Substitutions in a minibinder against a Knr4/Smi1-like protein

The target is a Knr4/Smi1-like domain-containing protein from Gammaproteobacteria, or possibly one domain of it: MEEFEIKIPSDIQIADAQKKLGFRFPKEYVAFIKSGYDLGDAPLEALEIVDPPSYADIYEALESARKFYDLPAELLPICEDSSDYYCINDKGEVVFWSHNGITDEKWENVAIWRNHIVLEAGE

The starting design is a 64-residue minibinder with three helices: PPRKETKEDLQLIKLVRREGQQAIWDKFGPRIEGREANKDEYKADVERANRRWDEVKEELRNLQ

The predicted pose of the binder on its target:
């Protein structure tokens, strides 16, 4: 059985990711990354800043979402759920993008979104 | 009433999801060009994996 280790990116790596992805990360998303993308027992995995790339690679996920699922250019996907995406918008809010567009679901920031996901899994 | 999901159920669901995603990654690779060249097959495989994940979640909720 393989051992999995979450590699938390350095501040330099986070700055580089913002440049490569073309997004400025809200502080709550930076805190989430530094927590090790912690979603508790929820059966979801966040997209990660990883090297070498894996299926969780945020760069490949963004490119695939834009190319195959028409993700709007202003949304940064941070967690995938059956080819739908939880995304950060340009206001730092989290929205849920379905194949057919943004849903009515919205969270004020990544910290509130993360806590909702964890609470929902624990009920 | 539907069965409440346990921590073990959630871990199983997560494992099934990982296996499906890994299989797609292994088949089409890390480069978008492989997915573009086989777009219809890629999307069909993704949809099948998503349906399997959803089916497992529903089956665990209905266990007796």
């Amino acid at each position: 059985m393989e051992e999995f280790e979450i590699k938390i990116p350095s501040d330099i790596q986070i700055a580089d990711a913002q440049k490569k992805l073309g997004f400025r990360f809200p502080k709550e998303y930076v805190a989430f990354i530094k927590s090790g993308y912690d979603l508790g027992d929820a059966p979801l995995e966040a997209l990660e800043i990883v090297d070498p790339p894996s299926y969780a690679d945020i760069y490949e996920a963004l490119e695939s979402a834009r190319k195959f699922y028409d993700l709007p250019a202003e949304l940064l996907p941070i967690c995938e759920d059956s080819s739908d995406y939880y995304c950060i918008n340009d206001k730092g809010e989290v929205v849920f993008w379905s194949h057919n567009g943004i849903t009515d679901e919205k969270w004020e920031n990544v910290a509130i979104w993360r806590n909702h996901i964890v609470l929902e899994a624990g009920e | 009433p539907p069965r409440k999901e346990t921590k073990e159920d959630l871990q199983l669901i997560k494992l099934v999801r990982r296996e499906g995603q890994q299989a797609i990654w292994d088949k089409f690779g890390p480069r978008i060009e492989g997915r573009e060249a086989n777009k219809d097959e890629y999307k069909a495989d993704v949809e099948r994996a998503n349906r399997r994940w959803d089916e497992v979640k529903e089956e665990l909720r209905n266990l007796q």

Nothing here was measured, as every structure and outcome is a prediction.

The site is acidic and built largely from loops. One target loop offers Asp41, Pro43 and Glu45, another Pro53, Ser54 and Tyr55. A target helix presents Glu60, Ser64, Lys67 and Phe68, while the stretch from Glu80 to Ser83 and the C-terminal Ala121, Gly122 and Glu123 extend the surface. Each step makes substitutions in the running best, initially the starting design, and is compared with it. Substituted residues always belong to the binder, and the residues they touch to the target.

The first step puts phenylalanine in place of Trp25, which lies in helix 1 against target Pro53, Ser54, Tyr55 and Glu60. The variant ranks worse, and the starting design stays. No reliable bound arrangement emerges, so the new contacts are unknown, but the smaller ring probably covers this patch less well than an indole does.

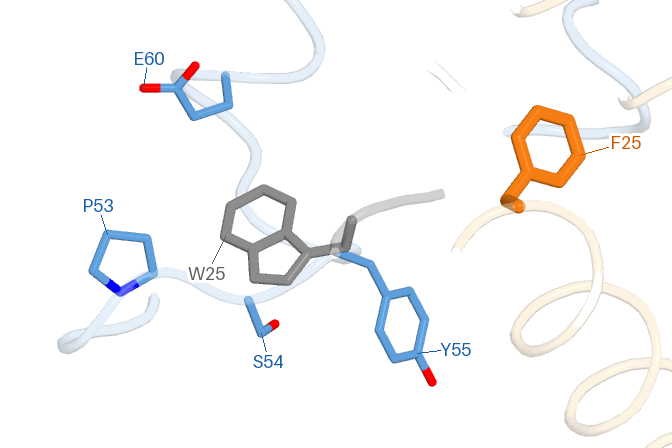
Phenylalanine (orange) in place of Trp25 (gray) is laid onto the earlier pose, with target Pro53, Ser54, Tyr55 and Glu60 in blue. Throughout, dashed lines are the polar contacts of just the one model drawn; the description keeps to bonds found in a majority of the models.

Next come tyrosine in place of Ile32 and lysine in place of Asn50. Ile32, in helix 2, rests against target Glu63, Lys67 and Phe68, while Asn50, in helix 3, hydrogen-bonds to Ser83 and the backbone of Ser82. The pair scores below the running best and is dropped. Its placement on the target is uncertain. Tyrosine may be too bulky, or lysine too long to reproduce the bonds of a short amide.

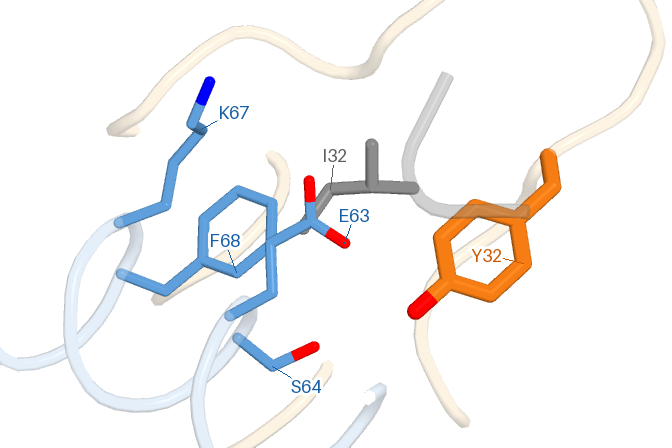
Tyrosine in place of Ile32 is overlaid on the earlier pose beside target Glu63, Ser64, Lys67 and Phe68.

Leucine in place of Glu5 is then combined with lysine in place of Arg35. Glu5, in the N-terminal loop, has no lasting partner. Arg35, in helix 2, forms a salt bridge with target Glu60, hydrogen-bonds to Ser64 and touches Phe68. Predicted affinity is far higher, and both substitutions enter the running best. Leu5 lies against target Gly122, with a hydrogen bond between their backbones, whereas Lys35 only grazes Phe68. Binder Leu10 also reaches Gly122, and binder Arg61 bonds to the backbone of Glu123. A firmer hold on the target's acidic tail, helped by removing a negative charge, is a plausible explanation, although neither substitution is tested alone.

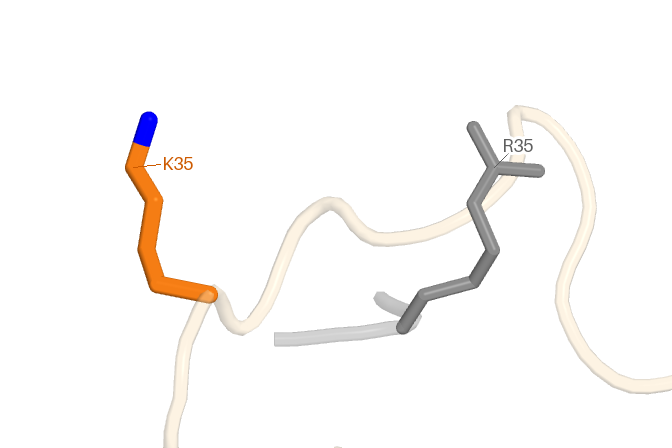
Lysine in place of Arg35 is shown with the old binder laid onto the new pose.

The following step sets tyrosine in place of Arg17 and isoleucine in place of Arg31. Arg17, in helix 1, pairs its charge with target Glu80, and Arg31, in a loop, brushes Glu60. This variant ranks far worse and is discarded. It has no dependable modelled complex, but losing two positive charges plausibly reduces attraction to an acidic surface.

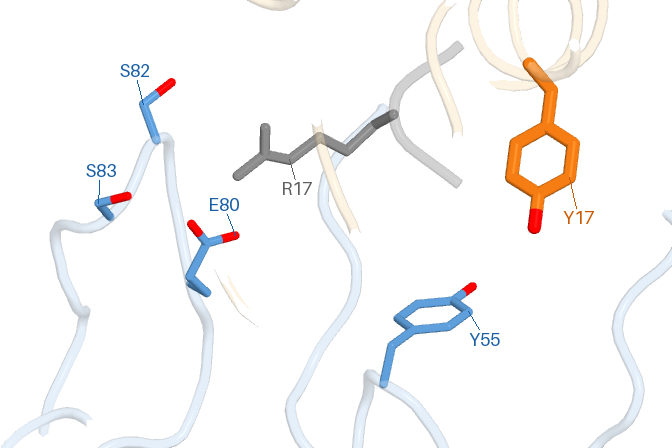
Tyrosine in place of Arg17 is laid onto the earlier pose near target Tyr55, Glu80, Ser82 and Ser83.

Tryptophan in place of Lys35 comes with serine in place of Asn50. Lys35 has only slight contact with target Phe68, while Asn50 retains its bonds to Ser82 and Ser83. The combination is predicted to be very harmful and is not kept. Where it would sit is unclear. The indole could crowd the target helix, and serine could be too short to reach the asparagine's partners.

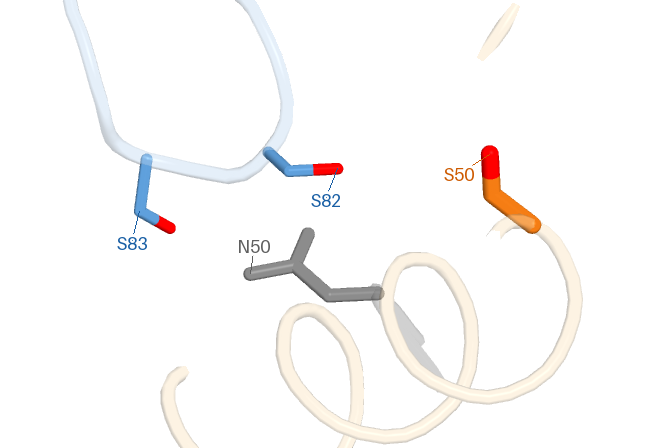
Serine in place of Asn50 is superimposed on the earlier pose with target Ser82 and Ser83.

Arginine in place of Lys4 alters an N-terminal loop residue that makes a salt bridge with target Glu123. The substitution is predicted to be harmless but brings no clear gain, so lysine stays. Arg4 merely skims target Gly122 and Glu123, which suggests that this particular salt bridge matters little, at least while a positive charge remains nearby.

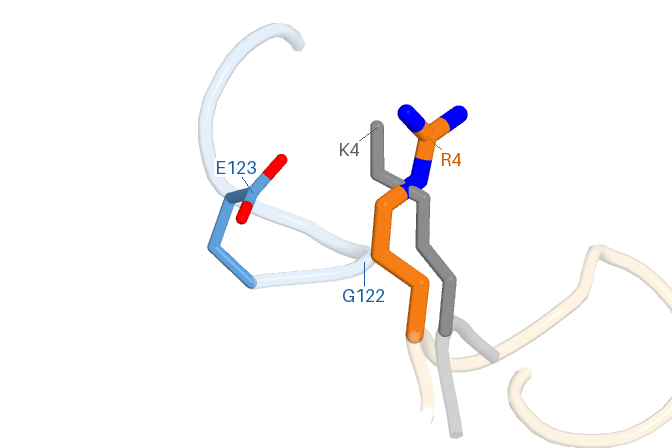
Arginine in place of Lys4 appears beside target Gly122 and Glu123.

Tryptophan in place of Ile13 changes a helix 1 residue that leans on target Pro43. It scores far below the running best and is rejected. Trp13 touches both Pro43 and Leu44, but the polar links from binder Lys4, Leu5 and Arg61 to the target's tail disappear. The large ring probably shifts the binder, showing how a new local contact can come at a cost elsewhere.

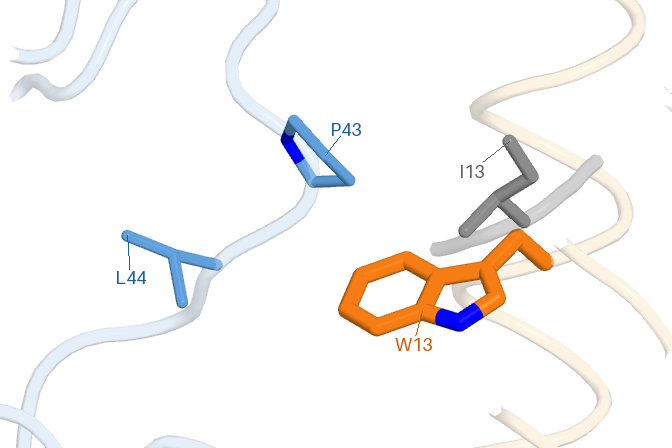
Tryptophan in place of Ile13 is drawn with target Pro43 and Leu44.

Another step pairs lysine in place of Arg18 with tryptophan in place of Tyr42. Arg18, in helix 1, lies along target Glu45 and forms a salt bridge with it, and Tyr42, in helix 3, just reaches Ser64. Predicted affinity is much lower, so neither is retained. The variant cannot be placed with confidence. Lysine preserves charge but lacks arginine's flat, hydrogen-bonding guanidinium group, which may matter here, though the tryptophan's bulk could equally be responsible.

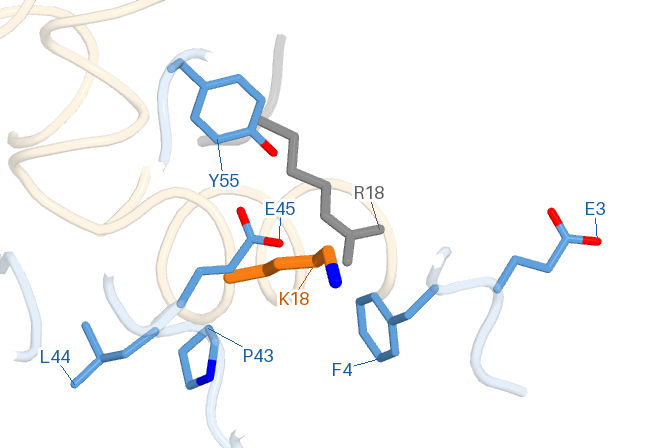
Lysine in place of Arg18 is laid onto the earlier pose among target residues including Phe4, Glu45 and Tyr55.

Now lysine goes in place of Gln21, and arginine in place of Lys39. Gln21, in helix 1, contacts target Tyr55, and Lys39, in helix 3, contacts Phe68. The variant ranks about level, leaving the running best unchanged. Both contacts survive, while Lys21 adds a salt bridge to target Glu80 and Arg39 a hydrogen bond to the Lys67 backbone. Binder Arg17 gains a salt bridge with Asp81, and binder Trp53 leaves Leu44. Polar groups must shed water to pair up, which may explain why the additions bring no net benefit.

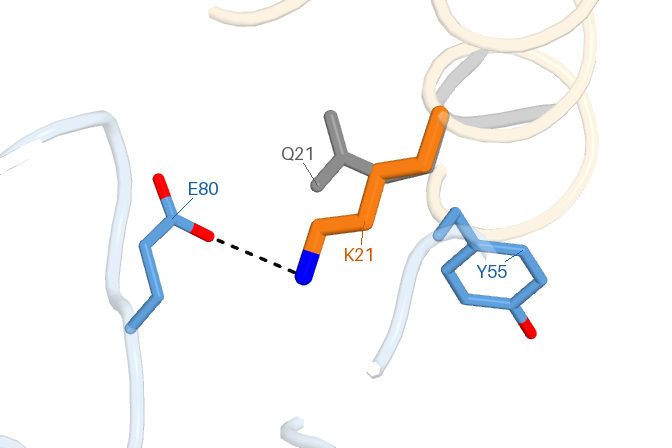
Lysine in place of Gln21 is shown with target Tyr55 and Glu80.

Arginine in place of Lys4 returns, alongside glutamate in place of Arg17. The old residues form salt bridges with target Glu123 and Glu80, respectively. Together the substitutions are predicted to diminish binding greatly, and they are set aside. No trustworthy complex is available, but since Arg4 alone is neutral, suspicion falls on Glu17, whose negative charge would face the target's Glu80.

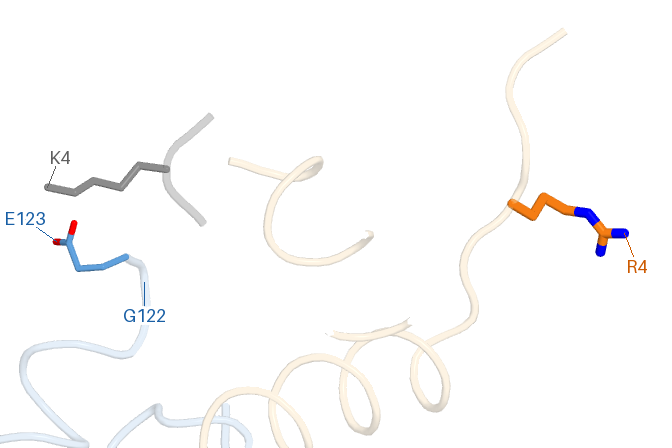
Arginine in place of Lys4 is overlaid on the earlier pose near target Gly122 and Glu123.

In helix 1, alanine in place of Leu10 accompanies arginine in place of Lys14. Leu10 nestles among target Asp41, Pro43, Ala121 and Gly122, and Lys14 lies against Pro43 and Glu45. The result ranks far worse and is not carried forward. Its binding geometry is unresolved. A methyl group probably cannot span the target's loop and tail as leucine does, although Arg14 may contribute to the loss.

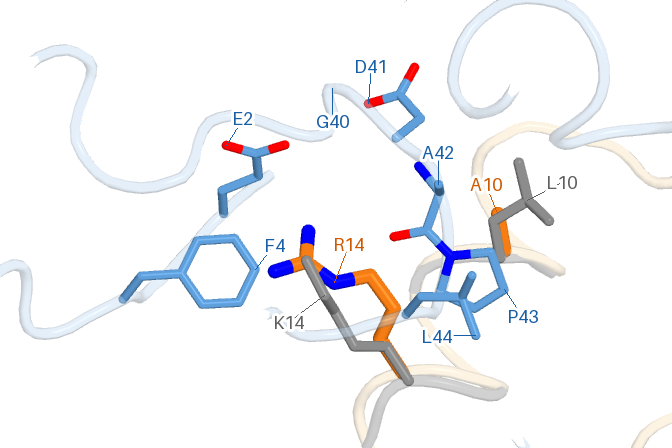
Arginine in place of Lys14 and alanine in place of Leu10 are laid onto the earlier pose by target residues including Gly40, Asp41, Ala42 and Pro43.

Helix 3 then receives histidine in place of Tyr42 and alanine in place of Lys43. Tyr42 lightly touches target Ser64, and Lys43 hydrogen-bonds to the backbone of Phe68. This pair scores far below the running best, which stands. Without a credible bound model the cause is unclear, though two smaller side chains might support this edge of the interface less well.

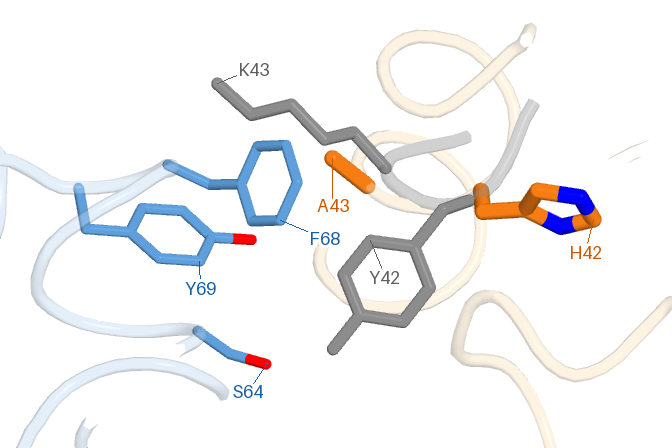
Histidine in place of Tyr42 and alanine in place of Lys43 are superimposed on the earlier pose with target Ser64, Phe68 and Tyr69.

Tryptophan in place of Lys7 changes a helix 1 residue that sits against target Asp41. The substitution is predicted to be strongly harmful, and lysine remains. The new contacts cannot be assigned, but a flexible, positive side chain presumably suits the neighbouring aspartate better than a large, rigid ring.

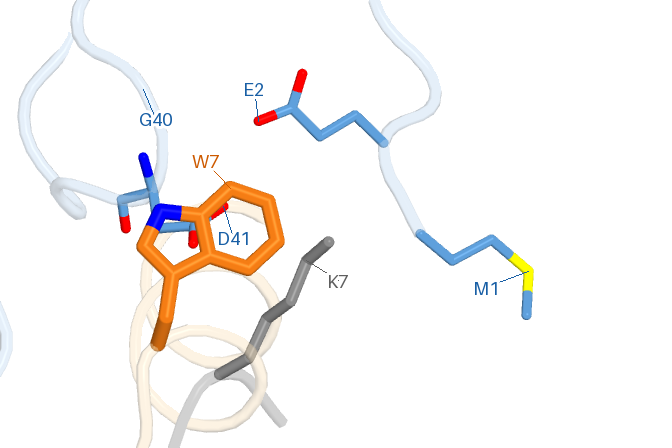
Tryptophan in place of Lys7 is laid onto the earlier pose near target Met1, Glu2, Gly40 and Asp41.

Leucine next goes in place of both Ile13 and Lys43. Ile13 touches target Pro43, while Lys43 bonds to the Phe68 backbone. The variant ranks better and becomes the running best. Leu13 keeps the Pro43 contact, and Leu43 only brushes target Tyr69. Binder Lys14 trades its contact with Glu45 for hydrogen bonds to the backbones of Gly40 and Ala42. Binder Arg17 likewise trades its Glu80 salt bridge for a bond to the Pro43 backbone, and binder Trp25 loses contact with Glu60. Helix 1 seems to settle more favorably along the target loop, but the credit cannot be divided between the leucines.

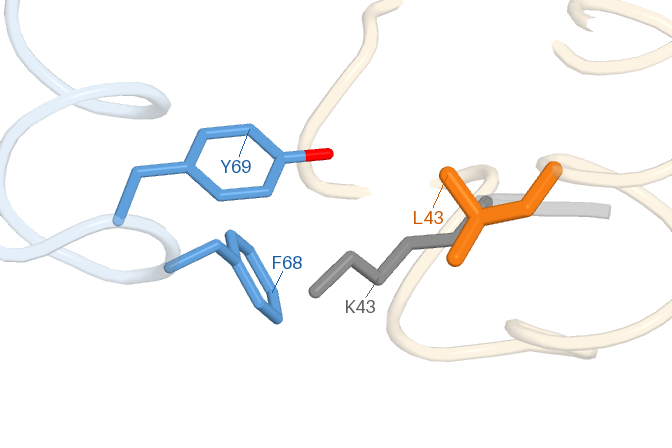
Leucine in place of Lys43 appears with target Phe68 and Tyr69.

Histidine is then tried in place of both Leu10 and Arg61. Leu10 still spans target Asp41, Pro43, Ala121 and Gly122, and Arg61, in helix 3, hydrogen-bonds to the backbones of Gly122 and Glu123. Predicted affinity is far lower, and the pair is dropped. His10 retains only Pro43 and Ala121, and His61 has no stable partner. Binder Lys4 and Leu5 also release the target's tail, although binder Arg18 gains contact with Tyr55. As with tryptophan at position 13, a large decline accompanies a looser tail, suggesting that this attachment matters.

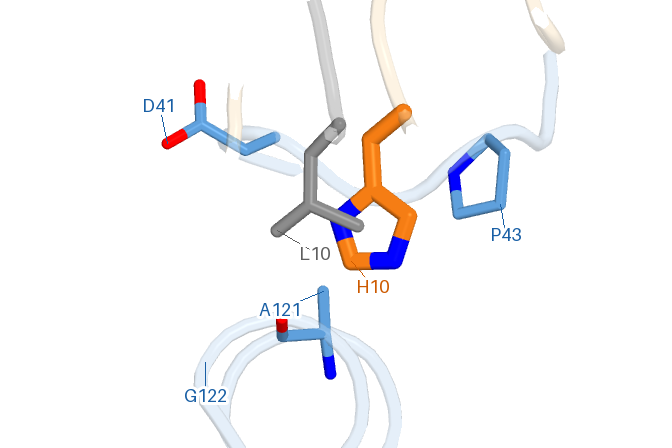
Histidine in place of Leu10 is drawn with target Asp41, Pro43, Ala121 and Gly122.

Alanine in place of Leu10 is now paired with threonine in place of Arg18. Leu10 bridges the target's Pro43 loop and its tail, while Arg18 holds its salt bridge with Glu45. The design ranks far worse and is discarded. No convincing complex is predicted. Every variant lacking Leu10 fares badly, which hints at its importance, but each carries a second substitution, and here the lost positive charge could also be costly.

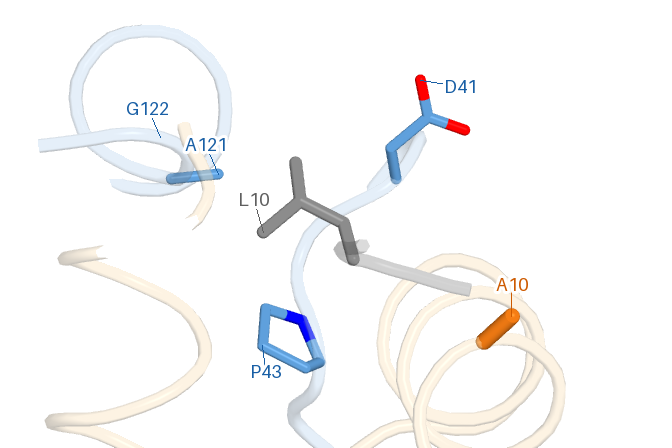
Alanine in place of Leu10 is overlaid on the earlier pose with target Asp41, Pro43, Ala121 and Gly122.

Glycine in place of Arg31 removes a side chain from the loop before helix 2. In the running best, Arg31 forms salt bridges with target Glu60 and Glu80, bonds to the Tyr55 backbone and touches Ala61 and Ser64, while its own backbone bonds to Glu60. The substitution is predicted to boost binding and joins the running best. Gly31 keeps only the backbone bond to Glu60. Binder Arg18 now touches and hydrogen-bonds to Tyr55, and binder Trp25 bonds to the Ser54 backbone, while binder Ile32 loses its links to Glu60 and Phe68. Glycine's small size and backbone freedom may let helix 1 fit better, outweighing the arginine's interactions.

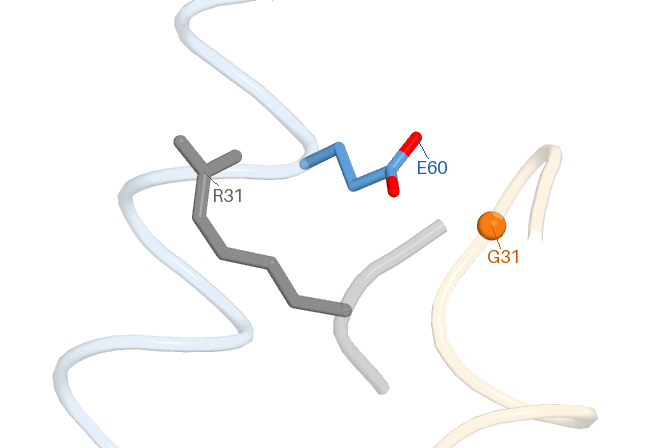
Glycine in place of Arg31 is shown beside target Glu60, with the old binder laid onto the new pose.

Serine in place of Asn50 is tested on its own, at a position still hydrogen-bonded to target Ser83 and the Ser82 backbone. It scores far below the running best, so asparagine stays. The bound arrangement becomes uncertain, and this time the loss belongs to one substitution. The amide's reach and bonding geometry are probably needed, a reading that also fits the earlier pairs containing lysine or serine here.

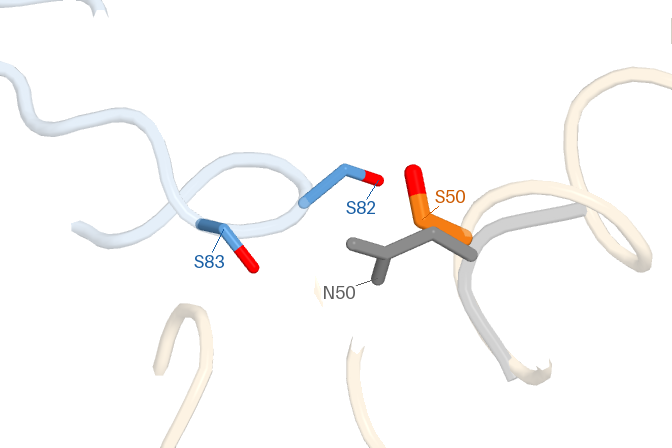
Serine in place of Asn50 is laid onto the earlier pose beside target Ser82 and Ser83.

The overall best design carries Leu5, Leu13, Gly31, Lys35 and Leu43, ranks far better than the start and has a confidently predicted interface: PPRKLTKEDLQLLKLVRREGQQAIWDKFGPGIEGKEANKDEYLADVERANRRWDEVKEELRNLQ

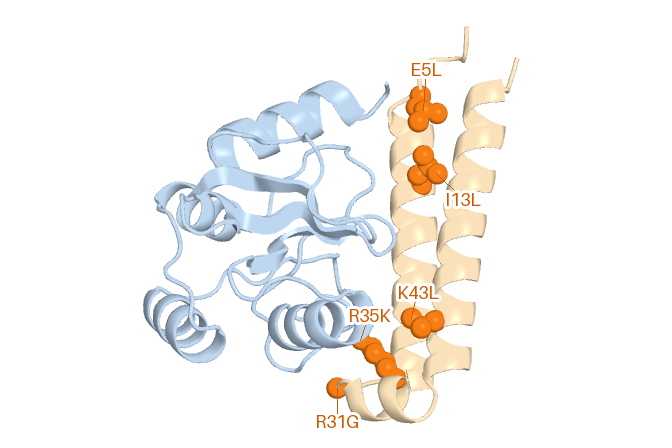
The whole final complex has the target in pale blue and the binder in pale orange, with side chains that differ from the start as orange spheres.

For this target, the predictions favor a helix 1 that combines medium-sized aliphatic residues with positive ones. Binder Leu10 and Leu13 cover target Pro43, Lys7 meets Asp41, and Lys14 bonds to the loop backbone. In the final model, binder Arg17 and Arg18 pair with target Asp81 and Glu45, respectively. Position 25 prefers tryptophan to phenylalanine against the target's Pro53 to Tyr55 patch, and position 50 favors asparagine for bonding to Ser82 and Ser83.

The predictions also favor holding the target's tail through binder Leu5, Leu10 and Arg61, and having glycine at position 31. Along the target helix, binder Lys35 ends up bonded to Glu60 and Ser64, and joins binder Lys39 and Tyr42 around Phe68. Positions 4, 21 and 39 tolerate the positive residues tried, without benefit. The clearest things to avoid are tryptophan at 7 or 13 and serine at 50. Paired substitutions add more tentative warnings against replacing Leu10, Arg17 or Arg18, particularly with a negative charge at 17, which faces an acidic part of the target.